A binder for this site on a MerR family transcriptional regulator has to cover a chemically mixed surface. Arginines lie beside a tyrosine in one helical patch, leucines and a valine lie among polar residues in another, and a loop presents both backbone groups and an acidic side chain.

Target sequence: MRIGELAERAGTTTRTLRYYESRGLLPARRAGNGYRTYDEGDLRLIEQIRTLQDFGFDLEETRPFVDCLRAGHPAGDACPASLAVYRRKLGELDALIDQLKAVRAEVGAQLTRAELEASADLPGGPEPRCELNRDAS

Starting minibinder, 74 residues: GGIPRVSEPLRKALIMILQFINRGIIQEIEMVAFILVKDGDIDEEETRRYARRYRRAVRKLKANLRAIRELRAQ

Co-folded model of the target and the binder:
Amino acid sequence: MRIGELAERAGTTTRTLRYYESRGLLPARRAGNGYRTYDEGDLRLIEQIRTLQDFGFDLEETRPFVDCLRAGHPAGDACPASLAVYRRKLGELDALIDQLKAVRAEVGAQLTRAELEASADLPGGPEPRCELNRDAS
Amino acid sequence: GGIPRVSEPLRKALIMILQFINRGIIQEIEMVAFILVKDGDIDEEETRRYARRYRRAVRKLKANLRAIRELRAQ
């Protein structure tokens, strides 16, 4: 197939495919008429790249998966280099999860503080200690 | 300053989130720069479209880097 059909089937642009080619992630082949030519294996490479990028992998992180498929393996994650990328990505995601947990805990603490201050100001509630309630620094 | 003072844990979280967002913006800038400079058959309308994408991405990156600097200065 030509680059226009590959782009349409992959749900991307010819400009994006030429960028992948410039990065060595898509092989550059030409037919006897001088046009770039691609096959179902190339579509599979592009689908692999796009799937990984949808999960937050950088473009260079897709390279071991592409190389694995080009070597003839049935899946891009069949190779040790691809598993190493998965392990690194899991470490990055764990760090982000821990930071989001810290934000959640901080918001929860601020909510508790605000709820206690609001109940202290309600009619019939405990009489507030204004100096203690105002001196939050 | 442009960013209100925030608690230390929230400040650290906002910096980390902005840095994560910036990785994606840098990926966009790198691809669009290739298209504008290296891809040799781009026409005037495509050039204007990708140039707008490039400028938008650079503005977002600069704004995020400014926000990070302001958060670190607190």

All structures and binding effects described here are model predictions, and experiments might show something different. Each mutation is made on the working design, meaning the best one so far, and is compared with it.

The mutation D41K is expected to hurt binding severely. In the starting design, D41 sits in a binder loop and forms salt bridges with target R15 and R18, while its backbone hydrogen-bonds to R15. Lysine reverses the charge and probably repels these arginines, although the mutant has no reliable modelled complex in which to check this.

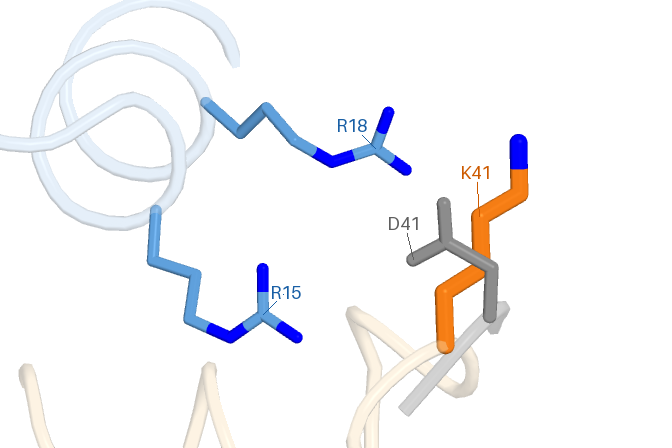
D41K beside target R15 and R18, with the old side chain in gray, the new one in orange and target residues in blue. Here and below, any dashes link polar atoms that lie close in one sampled model; the text follows the consensus of the predictions, so the two can differ.

With A13Q, predicted affinity falls sharply. The alanine, on the binder's first helix, rests against target Q99, and the glutamine variant cannot be placed on the target with confidence. A longer side chain with a polar tip may be hard to accommodate so close to the target helix.

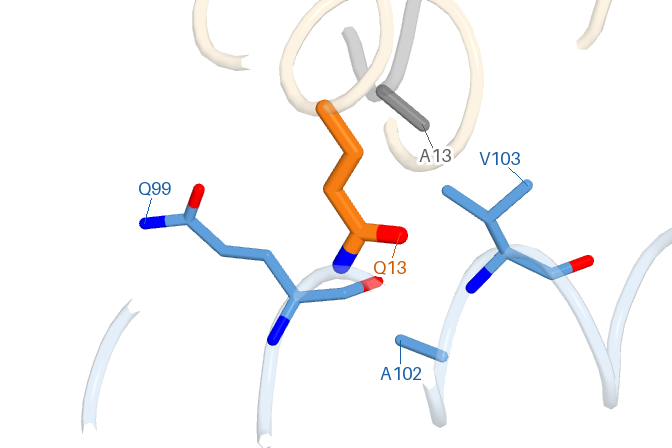
A13Q with target Q99, A102 and V103.

I42V is predicted to weaken binding greatly. Binder loop residue I42 lies against target R15, and valine keeps its branched shape with one carbon fewer. That carbon may help seat the arginine or shape the loop, but the mutant's binding geometry is uncertain and the size of the loss is unexplained.

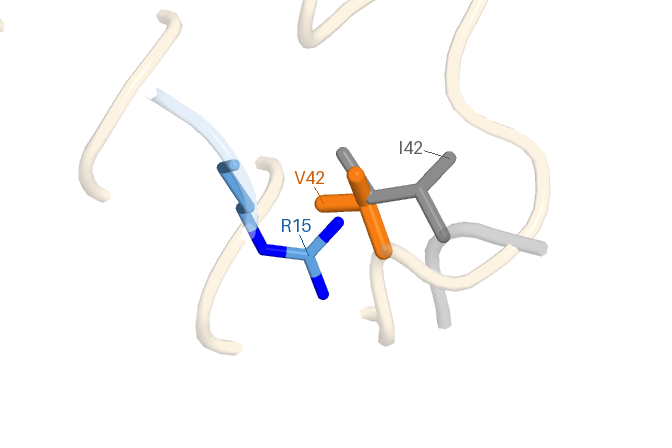
I42V next to target R15.

At the neighboring loop position, D43Y brings a large fall in predicted affinity. D43 makes no lasting contact with the target, and the tyrosine variant has no dependable bound arrangement, so contacts do not explain the result. An indirect effect on the loop's conformation is possible.

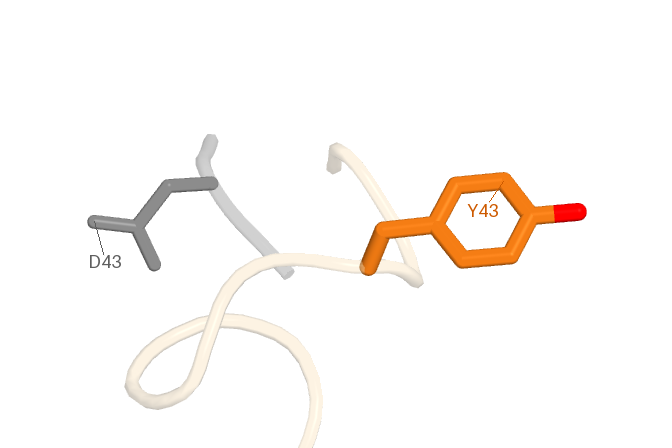
D43Y laid onto the earlier design's pose, with no target residue close enough to draw.

I42D is expected to hurt considerably. Aspartate could in principle pair with target R15, which the isoleucine touches, yet no well-defined complex emerges. Taken with the valine result, this suggests that the position depends on a particular nonpolar shape, for which a complementary charge is no substitute.

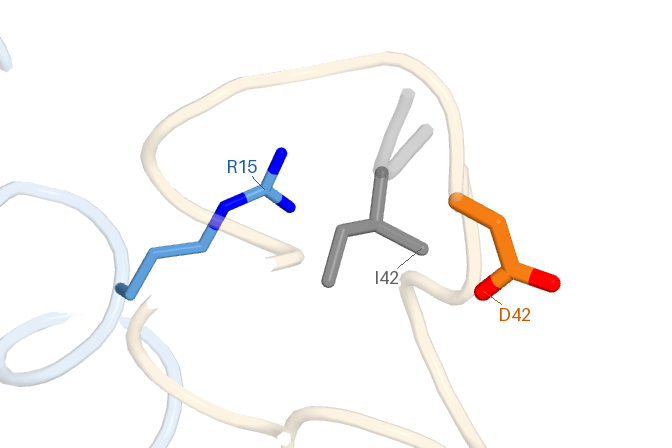
I42D laid onto the earlier design's pose, near target R15.

Predicted affinity falls with M31Y. The methionine, on the first helix, lies against target Y19, while the contacts of its replacement cannot be assigned reliably. A flexible thioether side chain can mold itself to an aromatic ring, and a rigid, bulkier tyrosine may fit the same space less well.

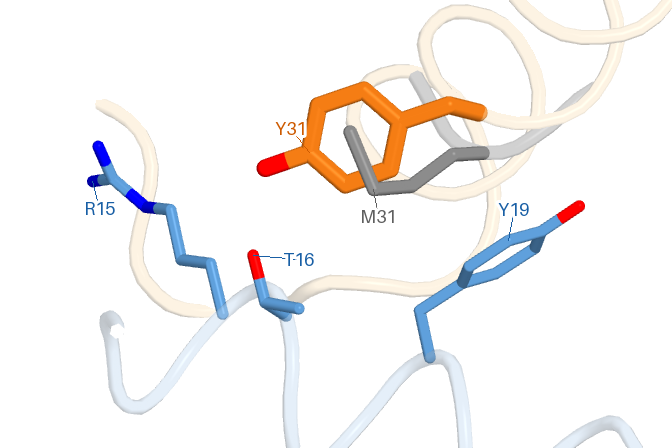
M31Y with target R15, T16 and Y19.

F20Y is predicted to strengthen binding. On the first helix, F20 makes a nonpolar contact with target L96, whereas Y20 hydrogen-bonds to the backbone of target G56. The added hydroxyl probably gives the ring a polar anchor on the target loop. F20Y is carried forward in the working design.

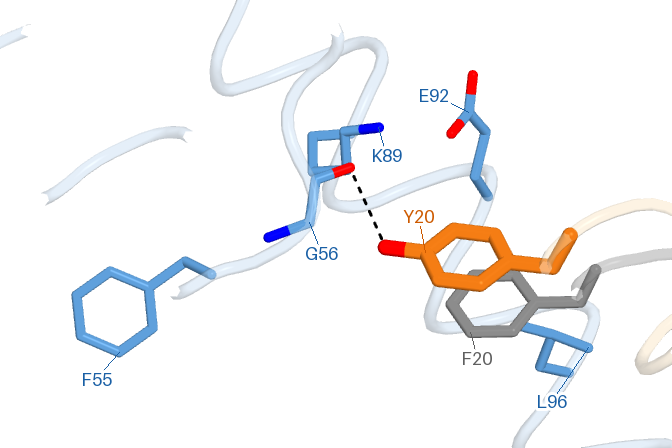
F20Y among target F55, G56, K89, E92 and L96.

On this background, A13L leaves predicted affinity about the same. Leucine keeps the contact with target Q99 and reaches L100 and V103, and binder Q27 gains a hydrogen bond to target D58. However, binder L10 loses its contact with V103, so the gains and the loss may cancel. The working design keeps A13.

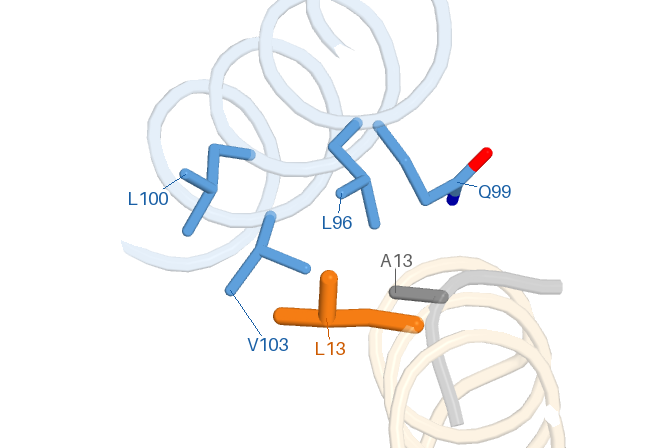
A13L with target L96, Q99, L100 and V103.

A13M, at the same position, is expected to hurt. Methionine touches target V103 in place of Q99, and binder L10 again loses V103. It appears to pay the same price as leucine without the broader packing in return. None of the larger side chains tried here improves on alanine in the predictions.

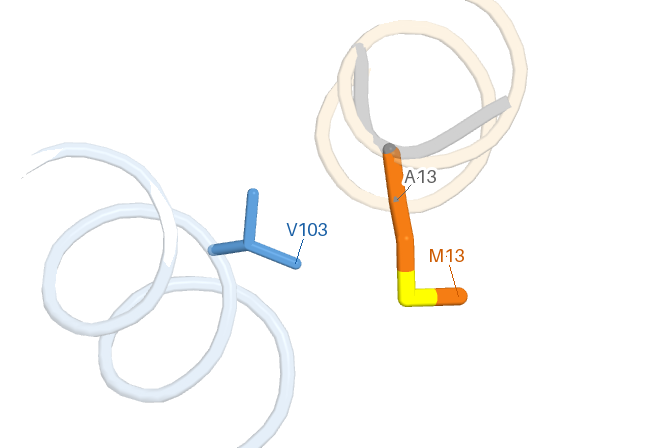
A13M near target V103, with the old binder laid onto the new pose.

With I42Y, predicted affinity drops steeply. In the working design, I42 only grazes target R15, and the tyrosine variant finds no convincing placement. Since smaller, charged and aromatic replacements all fare poorly, isoleucine may matter as much for organizing the binder loop as for touching the target.

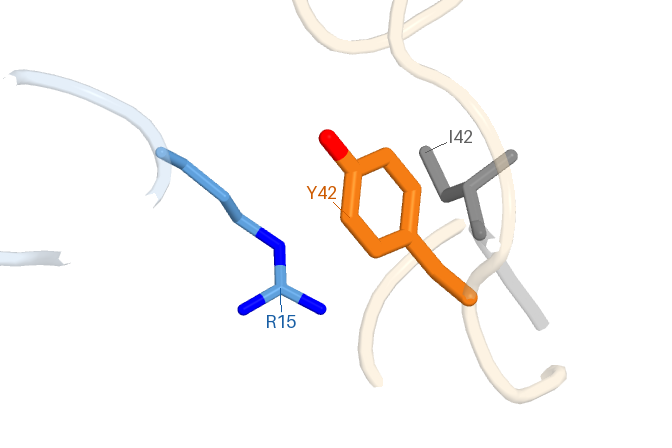
I42Y beside target R15.

F34W is expected to help substantially. Tryptophan at this first-helix position lies against target R18, Y19 and S22, just as phenylalanine does. The partners are unchanged, so the gain plausibly comes from the larger indole ring covering the same patch more fully. The working design now carries F20Y/F34W.

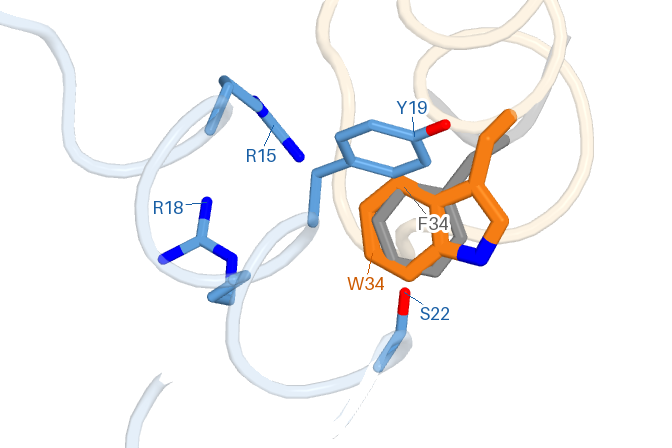
F34W with target R15, R18, Y19 and S22.

Q27L is predicted to weaken binding markedly. From the first helix, Q27 rests against target D58 and hydrogen-bonds to the backbone of L59. A leucine side chain cannot make that bond, and the variant's position on the target is unresolved. Leaving a backbone group without its polar partner is a likely cost.

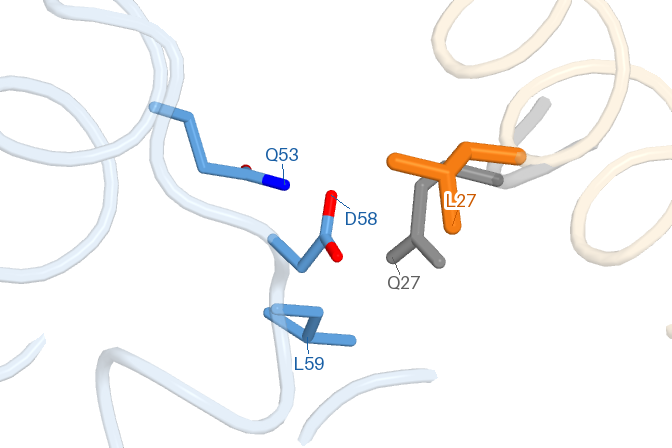
Q27L near target Q53, D58 and L59.

A large fall in predicted affinity follows I35E. The isoleucine, on the first helix, is in contact with target R15, and the glutamate variant yields no trustworthy complex. Arginine has a hydrocarbon stem as well as a charged tip, and this position, like binder position 42, seems to serve it through nonpolar packing.

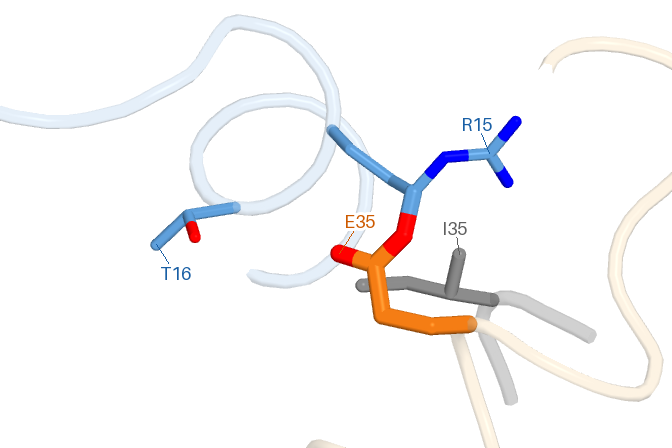
I35E with target R15 and T16.

With Q27D, predicted affinity rises. Aspartate keeps the hydrogen bond to the backbone of target L59 and lies against both D58 and L59. Elsewhere, binder Y20 gains contact with target G56 and K89, while binder P9 loses a backbone hydrogen bond to target Q99 and binder D39 stops packing against target R15. The gain comes despite the like charge of nearby D58. Together with the leucine result, it suggests that a hydrogen-bond acceptor is needed here and that a shorter one allows a closer fit. The working design becomes F20Y/Q27D/F34W.

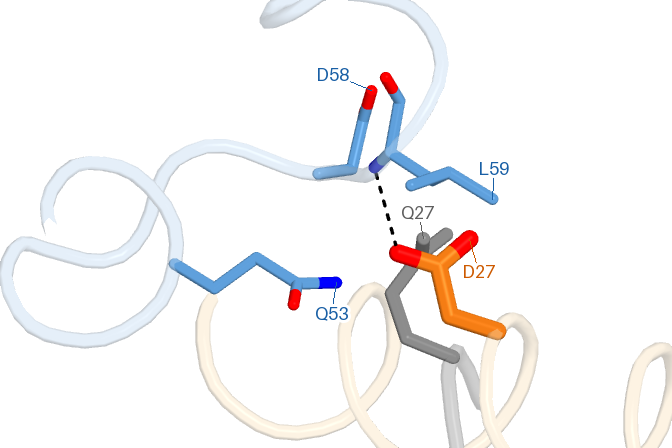
Q27D with target Q53, D58 and L59.

Y50E is expected to hurt greatly. On the binder's second helix, Y50 lies against target R15, and glutamate replaces that contact with a salt bridge. Meanwhile, R15 loses its salt bridge to binder D39 and its hydrogen bond to the backbone of binder G40, and binder D27 no longer packs against target L59. The new ion pair apparently comes at the expense of a better arrangement around the arginine.

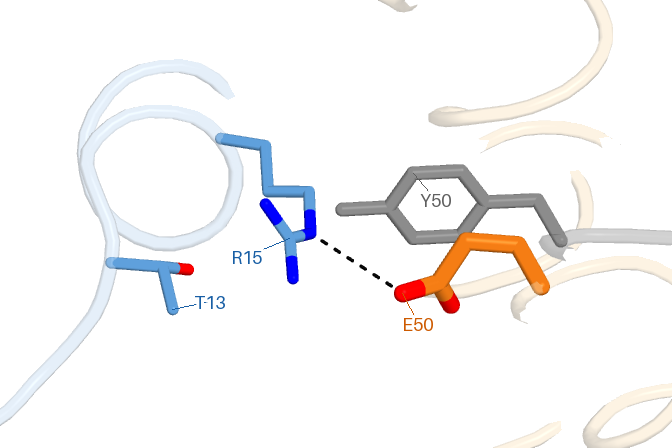
Y50E beside target T13 and R15.

Y20E is predicted to weaken binding. In the working design, Y20 hydrogen-bonds to the backbone of target F55 and rests against G56 and K89. Glutamate trades these interactions for a salt bridge with K89 and sits near the like charge of target E92. The bridge probably cannot repay that repulsion and the loss of the ring and its hydroxyl.

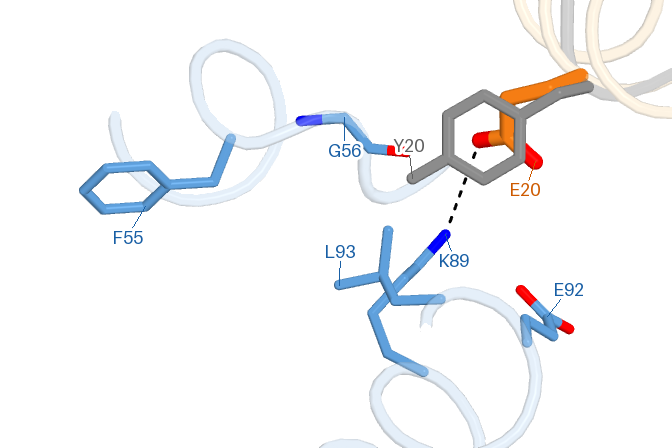
Y20E among target F55, G56, K89, E92 and L93.

Predicted affinity is essentially unchanged by I3Q. Neither isoleucine nor glutamine makes a persistent target contact from this loop near the binder's N-terminus, which is consistent with a position outside the interface. The working design retains I3.

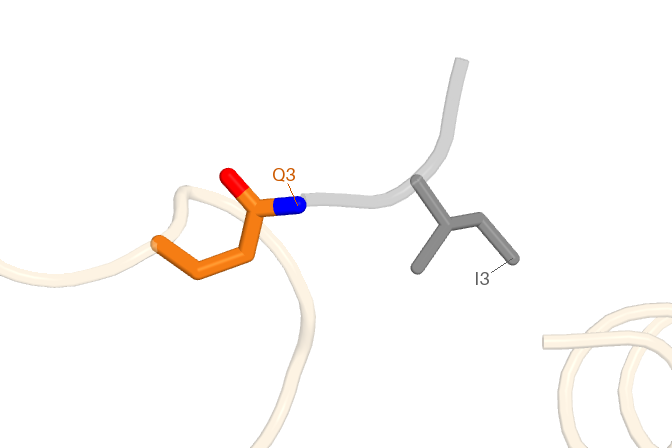
I3Q with the old binder laid onto the new pose and no target residue close enough to draw.

The best design overall is F20Y/Q27D/F34W. Its predicted affinity is far above that of the start, and its interface is modelled with confidence.

Final sequence: GGIPRVSEPLRKALIMILQYINRGIIDEIEMVAWILVKDGDIDEEETRRYARRYRRAVRKLKANLRAIRELRAQ

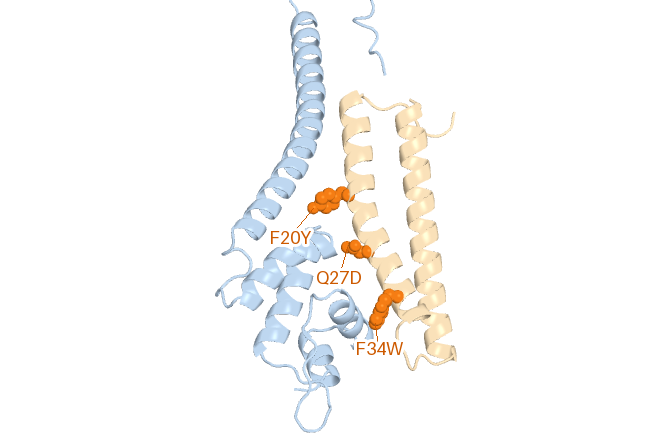
The whole final complex, with the target in pale blue, the binder in pale orange and the side chains changed by F20Y/Q27D/F34W as orange spheres.

The predictions favor a binder whose first helix matches each part of the site in turn. Binder P9, L10, K12, A13, M16 and I17 cover the target helix from A95 to V103. At position 13, alanine suffices and leucine is tolerated, while methionine and especially glutamine are disfavored. The target backbone around F55 to L59 is best met by hydrogen-bonding side chains, tyrosine at binder position 20 and aspartate at 27, with binder R23 pairing with target E92 nearby. Around target Y19, the preferred residues are a flexible methionine at binder position 31 and a broad tryptophan at 34.

Target R15 and R18 call for both charge and shape. Binder D39 and E46 supply salt bridges, the backbones of G40 and D41 hydrogen-bond to R15, and I35, I42 and Y50 pack around it. The predictions argue against turning those packing residues into acids, placing a positive charge at binder position 41, disturbing the loop at I42 or D43, or making position 27 nonpolar. In these models, a new salt bridge is a poor exchange for established packing and hydrogen bonds to the backbone.